# Editing a nanobody against a Bacillus nucleotidyltransferase domain protein

The target was a nucleotidyltransferase domain-containing protein from the Bacillus cereus group.

Target sequence: MNEKAQKELHTLVKQITNTNQEVVKVILFGSYAYGSPNEDSDFDLCVLVNDTVENVREIRKQIHLSVYEIMETPIDLMVYQVSKFKARASNVVTLEYKIDKEGVVLHGEQ

Starting nanobody (VHH) sequence: QVQLQESGGGLVQAGGSLRLSCKASGITLGPSFTTWYRQAPGKERELVALIFSGGFASTVDSVKGRFTISRDNVQNTVYLEMNNLKPEDTAVYYCNADVFRTNADYWGQGTQVTVSS

Backbone model:
Amino acid sequence: MNEKAQKELHTLVKQITNTNQEVVKVILFGSYAYGSPNEDSDFDLCVLVNDTVENVREIRKQIHLSVYEIMETPIDLMVYQVSKFKARASNVVTLEYKIDKEGVVLHGEQ
Amino acid sequence: QVQLQESGGGLVQAGGSLRLSCKASGITLGPSFTTWYRQAPGKERELVALIFSGGFASTVDSVKGRFTISRDNVQNTVYLEMNNLKPEDTAVYYCNADVFRTNADYWGQGTQVTVSS
């Protein structure tokens, strides 16, 4: 992952976490994490929120609104409660399994 | 009174090793984005290594494989392990912490690293 992308991700993660206290983890996946990104590649971000959050769609909308003015590279955003993510990631054929095993953790506990 | 204090610099022979420390007081480094920079005489300050709050760490190509950044949240300290040092690594090394929620970043005073041939 190149230096420009790392600076962009720093700015994005800071904005996401500062405006949304329910966020507990941010994981980068896709081409920037384990592939070969090109100029058309999006940042693929998986955001885990506290299980007390009932409306993940609302949180996803708030995150998009919070980063809209500052993002340079387009973002593909997935949001889960922690327990829901873990349940899906327990199945080795899911995208969530790959995110959990190979994703780059940008924010949150190890 | 937020303070970052670098230590661990000094004079070392080429091929040698040093470990720099950036110890924070008044803030917690765990939720921060921490960066090591260096500045050689007559040159612009340049990025050396960084660590995200989530623990992802990276170094620039010129020090890849020789330098490693890490964080100890119990000690509230970020380290720069420098191996196989070269004369061109001679510089003042600074740490910077961008602390989320405060809209402020903090700089240490720097520590001198001098690598003799």
């Amino acid at each position: 992952m190149n230096e420009k992308a790392q600076k962009e991700l720093h700015t994005l993660v800071k904005q996401i976490t500062n405006t949304n206290q329910e966020v507990v983890k941010v994981i980068l996946f896709g081409s920037y994490a384990y592939g070969s990104p090109n100029e058309d590649s999006d940042f693929d971000l998986c955001v885990l929120v506290n299980d007390t959050v009932e409306n993940v769609r609302e949180i996803r909308k708030q995150i998009h609104l919070s980063v809209y003015e500052i993002m340079e590279t387009p973002i593909d955003l997935m949001v889960y409660q922690v327990s829901k993510f873990k349940a899906r990631a327990s199945n080795v054929v899911t995208l969530e399994y790959k995110i959990d095993k190979e994703g780059v953790v940008l924010h949150g506990e190890q | 009174q937020v303070q970052l204090q670098e230590s661990g610099g000094g004079l070392v022979q080429a091929g040698g090793s040093l470990r720099l420390s950036c110890k924070a007081s008044g803030i917690t480094l765990g939720p921060s984005f921490t960066t090591w920079y260096r500045q050689a005489p007559g040159k612009e300050r340049e990025l050396v290594a960084l660590i995200f709050s989530g623990g992802f760490a990276s170094t620039v190509d010129s020090v890849k494989g020789r330098f490693t950044i890490s964080r100890d949240n119990v000690q509230n300290t970020v380290y720069l392990e420098m191996n196989n040092l070269k004369p061109e690594d001679t510089a003042v090394y600074y740490c910077n912490a961008d602390v989320f929620r405060t809209n402020a970043d903090y700089w240490g005073q720097g520590t001198q690293v001098t690598v003799s041939s």

Numbering runs sequentially along each chain and follows no antibody scheme. The site combined the target's N-terminal helix, including Q6, H10 and K14, with a neighbouring strand spanning V104 to H107. In the starting binder, CDR2 bridged helix and strand, while CDR1, CDR3 and framework residue L47 met the helix.

None of these binders was made or assayed; all structures and outcomes were computed.

## 1. S58T + F100E

Pairing S58T in CDR2 with F100E in CDR3 lowered predicted affinity. Binder S58 had hydrogen-bonded to target Q6, and binder F100 had rested against target H10 and K14. The mutant could not be placed reliably on the target, and the two effects could not be separated. The starting design remained the running best.

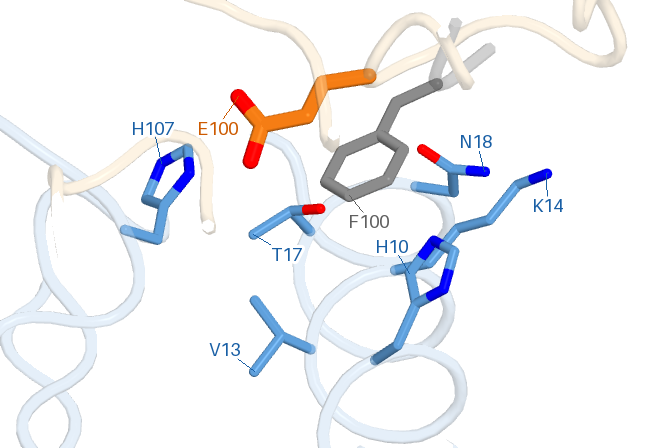
F100E is shown near target H10, K14 and H107, with the old side chain gray, the new one orange and target residues blue. The close-ups each come from a single predicted structure, whose polar contacts are dashed; the text counts only contacts that most of the models share.

## 2. G54N + F56R

With G54N + F56R, both in CDR2, predicted affinity was far lower. Binder G54 had shared a backbone hydrogen bond with target L106, and binder F56 had covered target M1 and V104. No dependable complex emerged. Crowding at the strand or a charge on that nonpolar patch could each have been responsible.

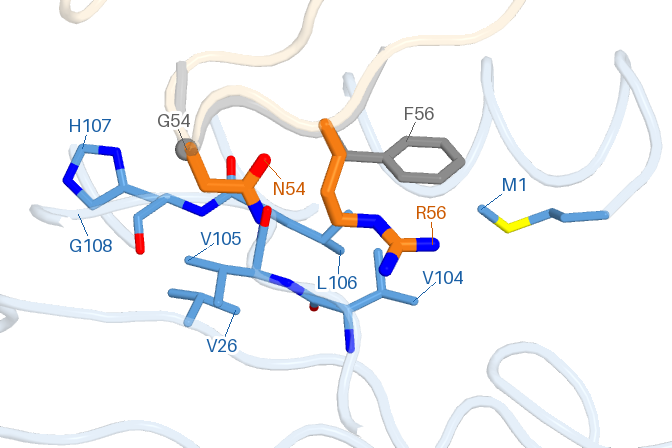
G54N + F56R is overlaid on the earlier design's pose, near target M1, V104 and L106.

## 3. F33T + F52I

F33T in CDR1 and F52I in CDR2 together gave much lower predicted affinity. Binder F33 had touched target H10, while binder F52 had reached target Q6, L9, H10 and L106. The mutant's position was uncertain. Replacing both rings with smaller side chains may have left the centre of the interface underfilled, though neither edit could be blamed alone.

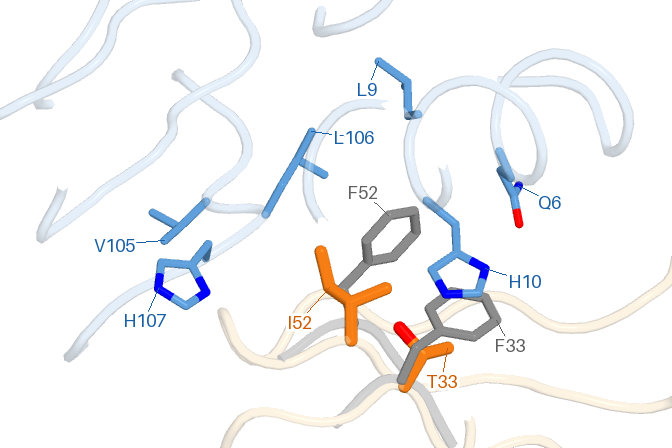
F33T + F52I is laid onto the earlier design's pose, beside target L9, H10 and L106.

## 4. G54D

Predicted affinity fell sharply with G54D alone. The binder's glycine had brought the CDR2 backbone close enough to bond with that of target L106, and the aspartate mutant had no trustworthy pose. Glycine fits tight spaces and unusual turns, so a side chain here probably disturbed that approach, a reading also consistent with mutant 2.

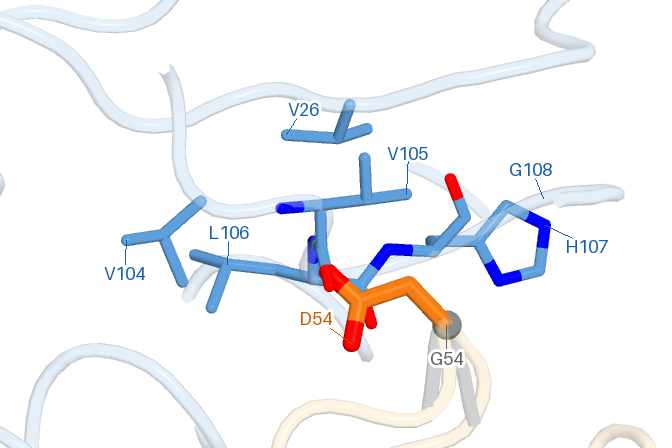
G54D is superimposed on the earlier design's pose, by target V105, L106 and H107.

## 5. V99P + F100E

The adjacent CDR3 edits V99P + F100E raised predicted affinity. Binder V99 had made no steady target contact, whereas the backbone of P99 hydrogen-bonded to target K14. Binder position 100 left target H10 and K14, and its new glutamate lay against target H107 and hydrogen-bonded to it.

Elsewhere, binder S53 lost its bond to target H107, binder F33 gained contact with target V13 and K14, and binder S58 settled against target Q6. Proline restricts the backbone and may have shaped the loop to suit the glutamate, but this mutant isolated neither edit. Both were carried forward in the running best.

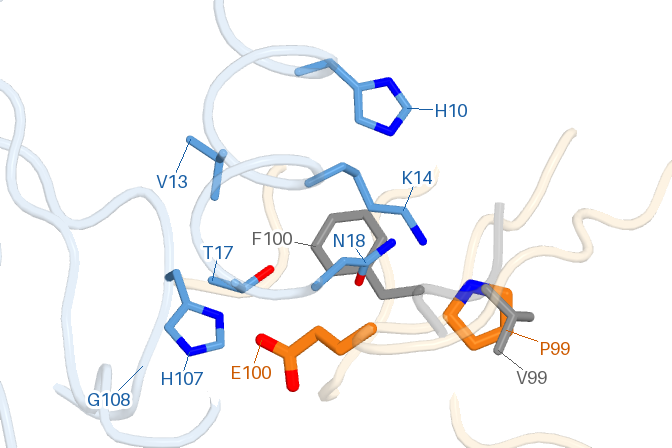
V99P + F100E is shown with target H10, K14 and H107.

## 6. L50F + F56Y

The CDR2 mutant L50F + F56Y had far lower predicted affinity than the running best. Binder L50 had contacted target Q6 and H10, but phenylalanine kept only Q6. Binder Y56 retained the old ring's contacts with target M1, V104 and L106. Binder F33 lost target V13 and K14, and binder L47 lost target K7, suggesting that added bulk shifted the nanobody on the helix.

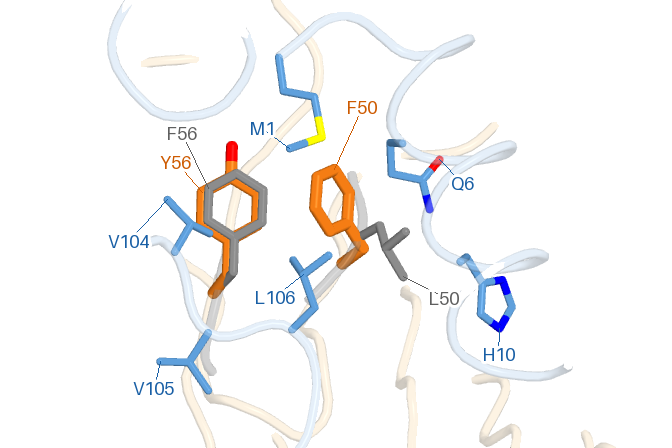
L50F + F56Y appears among target M1, Q6, H10 and V104.

## 7. T102Y

T102Y in CDR3 sent predicted affinity much lower. The backbone of binder T102 had hydrogen-bonded to target K14 and N18, which tyrosine only grazed. Binder F52 gained contact with target Q6, but binder F33 and L47 suffered the same losses as in mutant 6. The large ring probably displaced the loop: a side chain can matter even where the backbone makes the bonds.

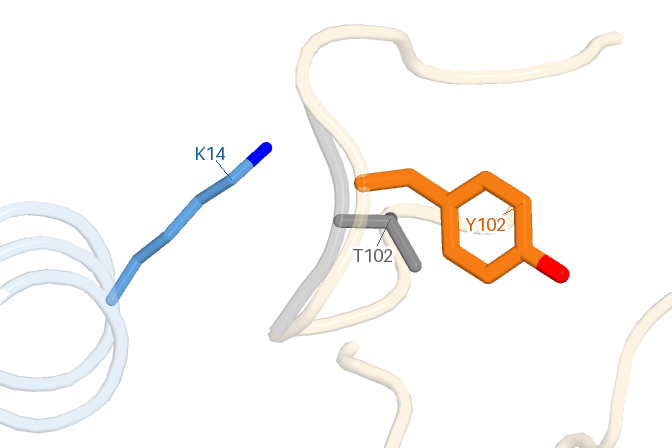
T102Y is shown beside target K14.

## 8. F56V + T102G

Predicted affinity was far lower for F56V + T102G, and the complex could not be modelled with confidence. Binder F56 had lain over target M1, V104 and L106, while binder T102 had bonded to target K14 and N18. Valine offers less nonpolar surface and glycine loosens a loop, so either edit might have contributed.

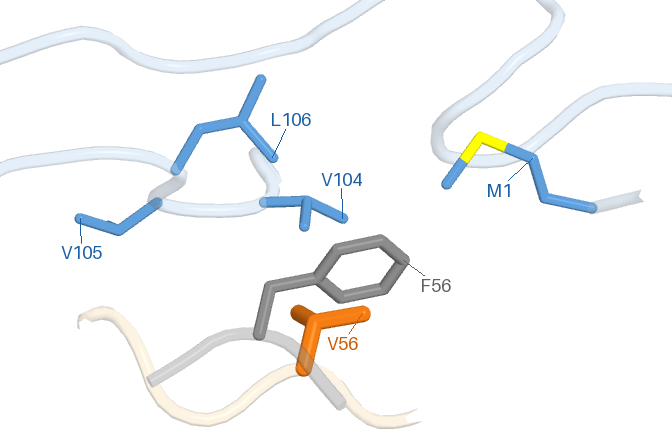
F56V is shown with target M1, V104, V105 and L106.

## 9. P99Q

The single CDR3 edit P99Q greatly lowered predicted affinity. Binder P99 had bonded through its backbone to target K14; the mutant's contacts were too uncertain to read. Glutamine carries the same backbone carbonyl, so the loss suggested that proline's value lay in constraining the loop.

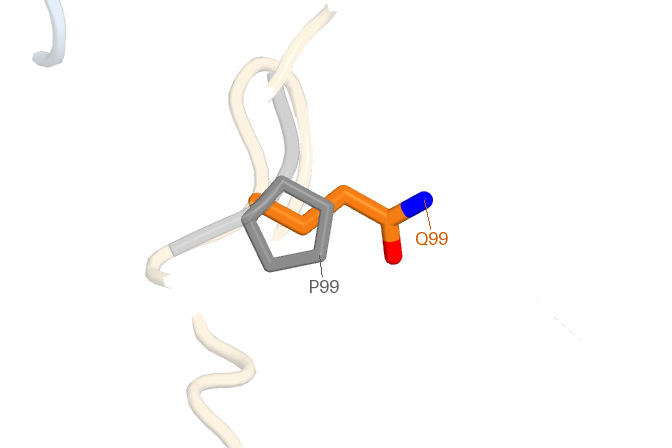
P99Q is shown with no target residue near enough to draw.

## 10. F33N + R101N

Combining F33N in CDR1 with R101N in CDR3 left predicted affinity much lower. Binder N33 kept target H10 but lost V13 and K14. Binder R101 had hydrogen-bonded to the backbones of target T17 and V23, to target Q21 and, through its own backbone, to target N18. The shorter asparagine merely brushed N18 and Q21. Binder L50 also lost target Q6. Both edits thinned the interface, and their shares were unknown.

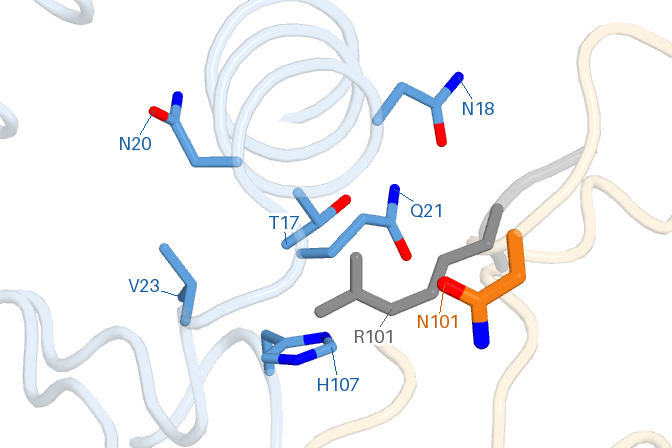
R101N is shown near target T17, N18, Q21 and V23.

## 11. S58G

S58G in CDR2 produced a steep drop in predicted affinity. The binder's serine had both touched target Q6 and hydrogen-bonded to it, and no reliable arrangement was found with glycine. Removing the side chain plausibly cost that contact and made the backbone more flexible.

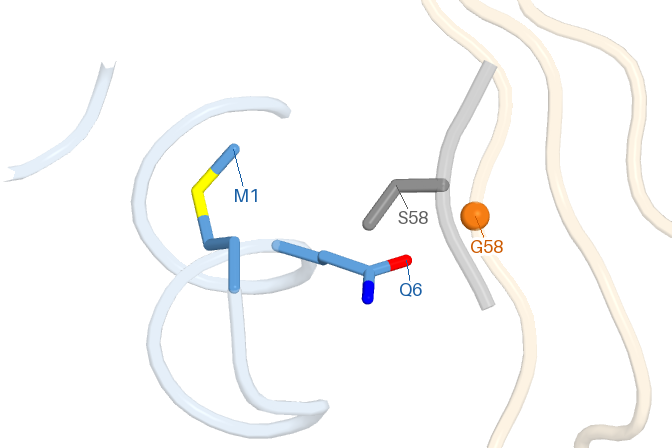
S58G appears with target M1 and Q6.

## 12. P99T

With P99T, predicted affinity was far lower. The mutant had no well-defined pose, leaving the fate of the backbone bond to target K14 unknown. Neither branched threonine nor flexible glutamine could replace the binder's proline, which strengthened the inference that its ring organized CDR3.

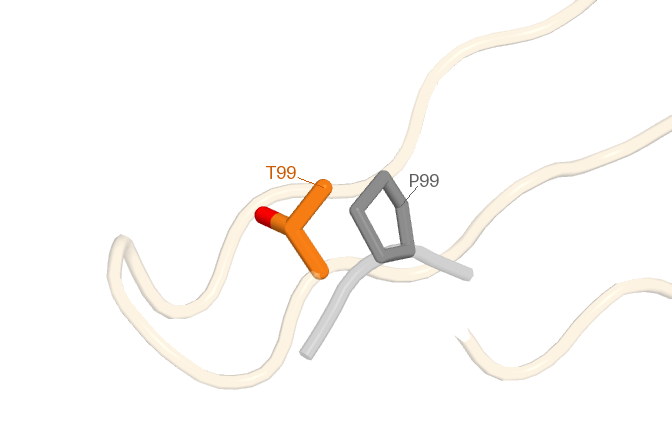
P99T is shown without target residues, as none lay close enough.

## 13. S53G

The CDR2 edit S53G lowered predicted affinity severely. Binder S53 had hydrogen-bonded to the backbone of target L106, and the mutant's placement was unresolved. Besides removing a hydroxyl, the edit put another glycine next to binder G54 and G55, which may have made the turn too mobile.

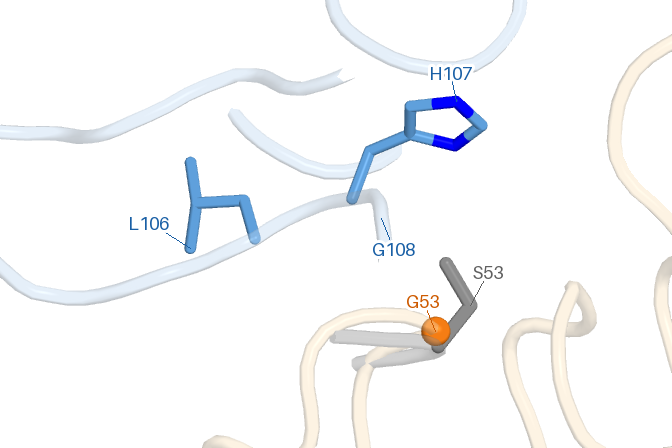
S53G is shown beside target L106, H107 and G108.

## 14. F33G

Much lower predicted affinity followed F33G in CDR1. Binder F33 had leaned on target H10, V13 and K14, and without it no convincing complex formed. Because this edit stood alone, it suggested that this face of the helix needed a side chain to cover it.

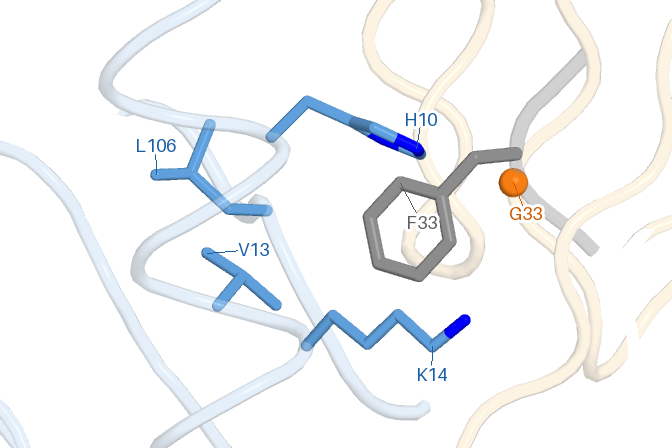
F33G is shown facing target H10, V13 and K14.

## 15. S58T

On its own, S58T gave higher predicted affinity. Binder T58 stayed against target Q6 but lacked serine's hydrogen bond, so the contacts did not explain the gain. Threonine's extra methyl group may have improved the fit or steadied the backbone, in keeping with the poor result for glycine.

The edit joined V99P + F100E in the running best. Mutant 1 had differed from this design only in having valine at binder position 99, which showed how much edits can depend on their background.

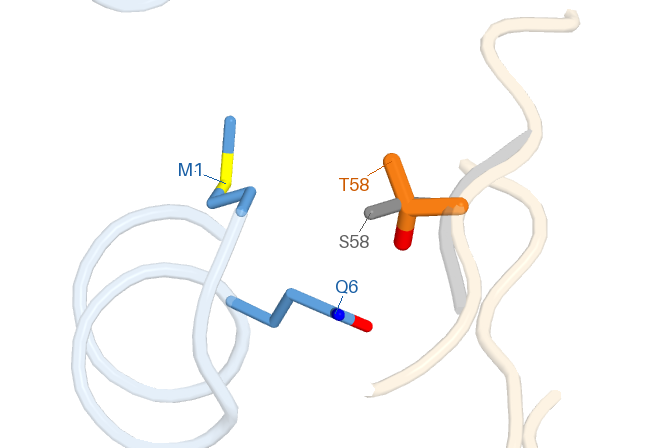
S58T is shown next to target M1 and Q6.

## 16. F52L

Predicted affinity dropped far below the running best with F52L in CDR2. Binder F52 had spanned target L9 and H10 on the helix and L106 on the strand, and the leucine mutant could not be confidently positioned. As with isoleucine in mutant 3, nonpolar character alone seemed insufficient; the ring's size and flatness probably mattered.

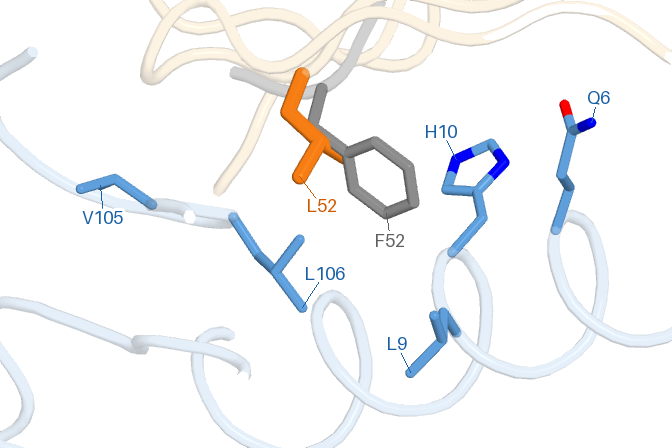
F52L is overlaid on the earlier design's pose, among target L9, H10 and L106.

## 17. F33I

F33I in CDR1 made predicted affinity far higher. Isoleucine touched the same target residues as phenylalanine, H10, V13 and K14, and the gains appeared in CDR2. Binder L50 reached target H10, binder F52 reached target V13, and binder S53 added a backbone-to-backbone hydrogen bond with target L106.

A more compact nonpolar side chain may have let CDR2 settle closer while covering the helix better than glycine, threonine or asparagine could. F33I was carried forward in the running best.

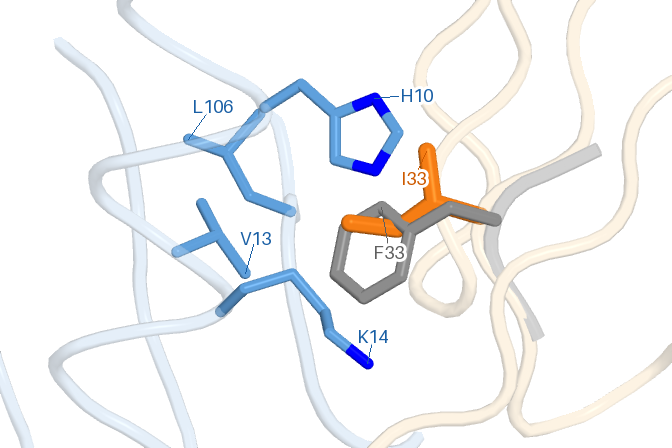
F33I is shown with target H10, V13, K14 and L106.

## 18. I33Y

I33Y, at the same position, lowered predicted affinity. Tyrosine still met target H10, V13 and K14, but binder F52 lost target V13 and binder S53 lost its new backbone bond with target L106. This reversal supported the idea that an aromatic ring here held CDR2 away from its best fit.

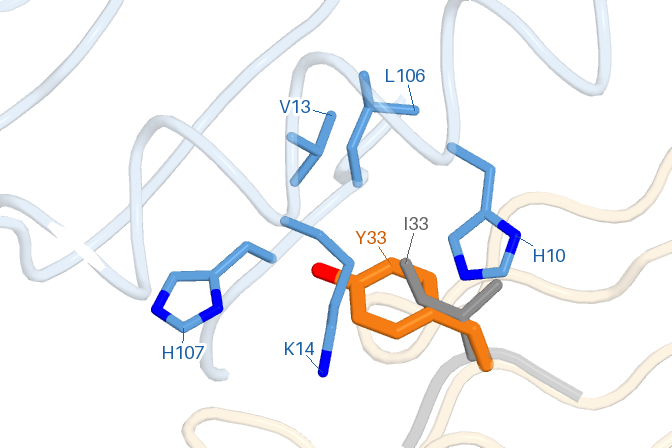
I33Y appears beside target H10, V13, K14 and L106.

## 19. L50R

Predicted affinity was lower with L50R in CDR2. Arginine kept leucine's contact with target H10 and added hydrogen bonds to that residue and to the backbone of target Q6. However, binder L47 lost its backbone bond to target E3 and its contact with target K7. A close approach of like charges, binder E46 and target E3, also disappeared. The framework had apparently shifted, and that, or the cost of partly burying a charge, may have outweighed the new bonds.

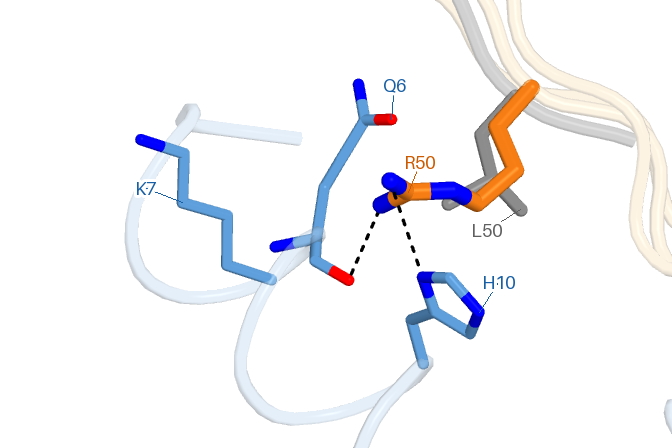
L50R is shown near target Q6, K7 and H10.

## The final design and what the predictions favored

The overall best was mutant 17, carrying F33I + S58T + V99P + F100E, with far higher predicted affinity than the start and a confidently modelled interface.

Final sequence: QVQLQESGGGLVQAGGSLRLSCKASGITLGPSITTWYRQAPGKERELVALIFSGGFATTVDSVKGRFTISRDNVQNTVYLEMNNLKPEDTAVYYCNADPERTNADYWGQGTQVTVSS

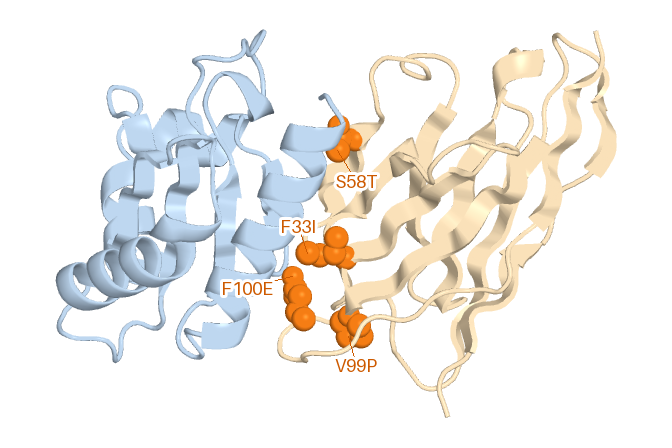
The whole final complex is shown with the target pale blue, the binder pale orange and the side chains that differ from the start as orange spheres.

At the centre of the site, around target H10, V13 and K14, the predictions favored closely fitted nonpolar side chains: isoleucine at binder position 33, leucine at 50 and phenylalanine at 52. Threonine at binder position 58 suited target Q6. Along the target strand, they favored binder S53 and G54 for hydrogen bonds to the backbone of L106, with binder F56 covering target M1, V104 and L106, although F56 was never edited alone.

In CDR3 they favored a constrained, polar loop, with binder P99 and a small T102 presenting their backbones to the helix, E100 meeting target H107, and the long R101 reaching target T17, Q21 and V23. Binder D98, salt-bridged to target K14, and binder L47, against target E3, Q6 and K7, also formed part of the interface but were never varied.

The predictions argued against glycine at binder positions 33, 53 and 58, aromatic rings at 33 and 102, aspartate at 54, arginine at 50, and giving up either F52 or P99. Extra hydrogen bonds at one position were no guarantee of higher predicted affinity when contacts were lost elsewhere.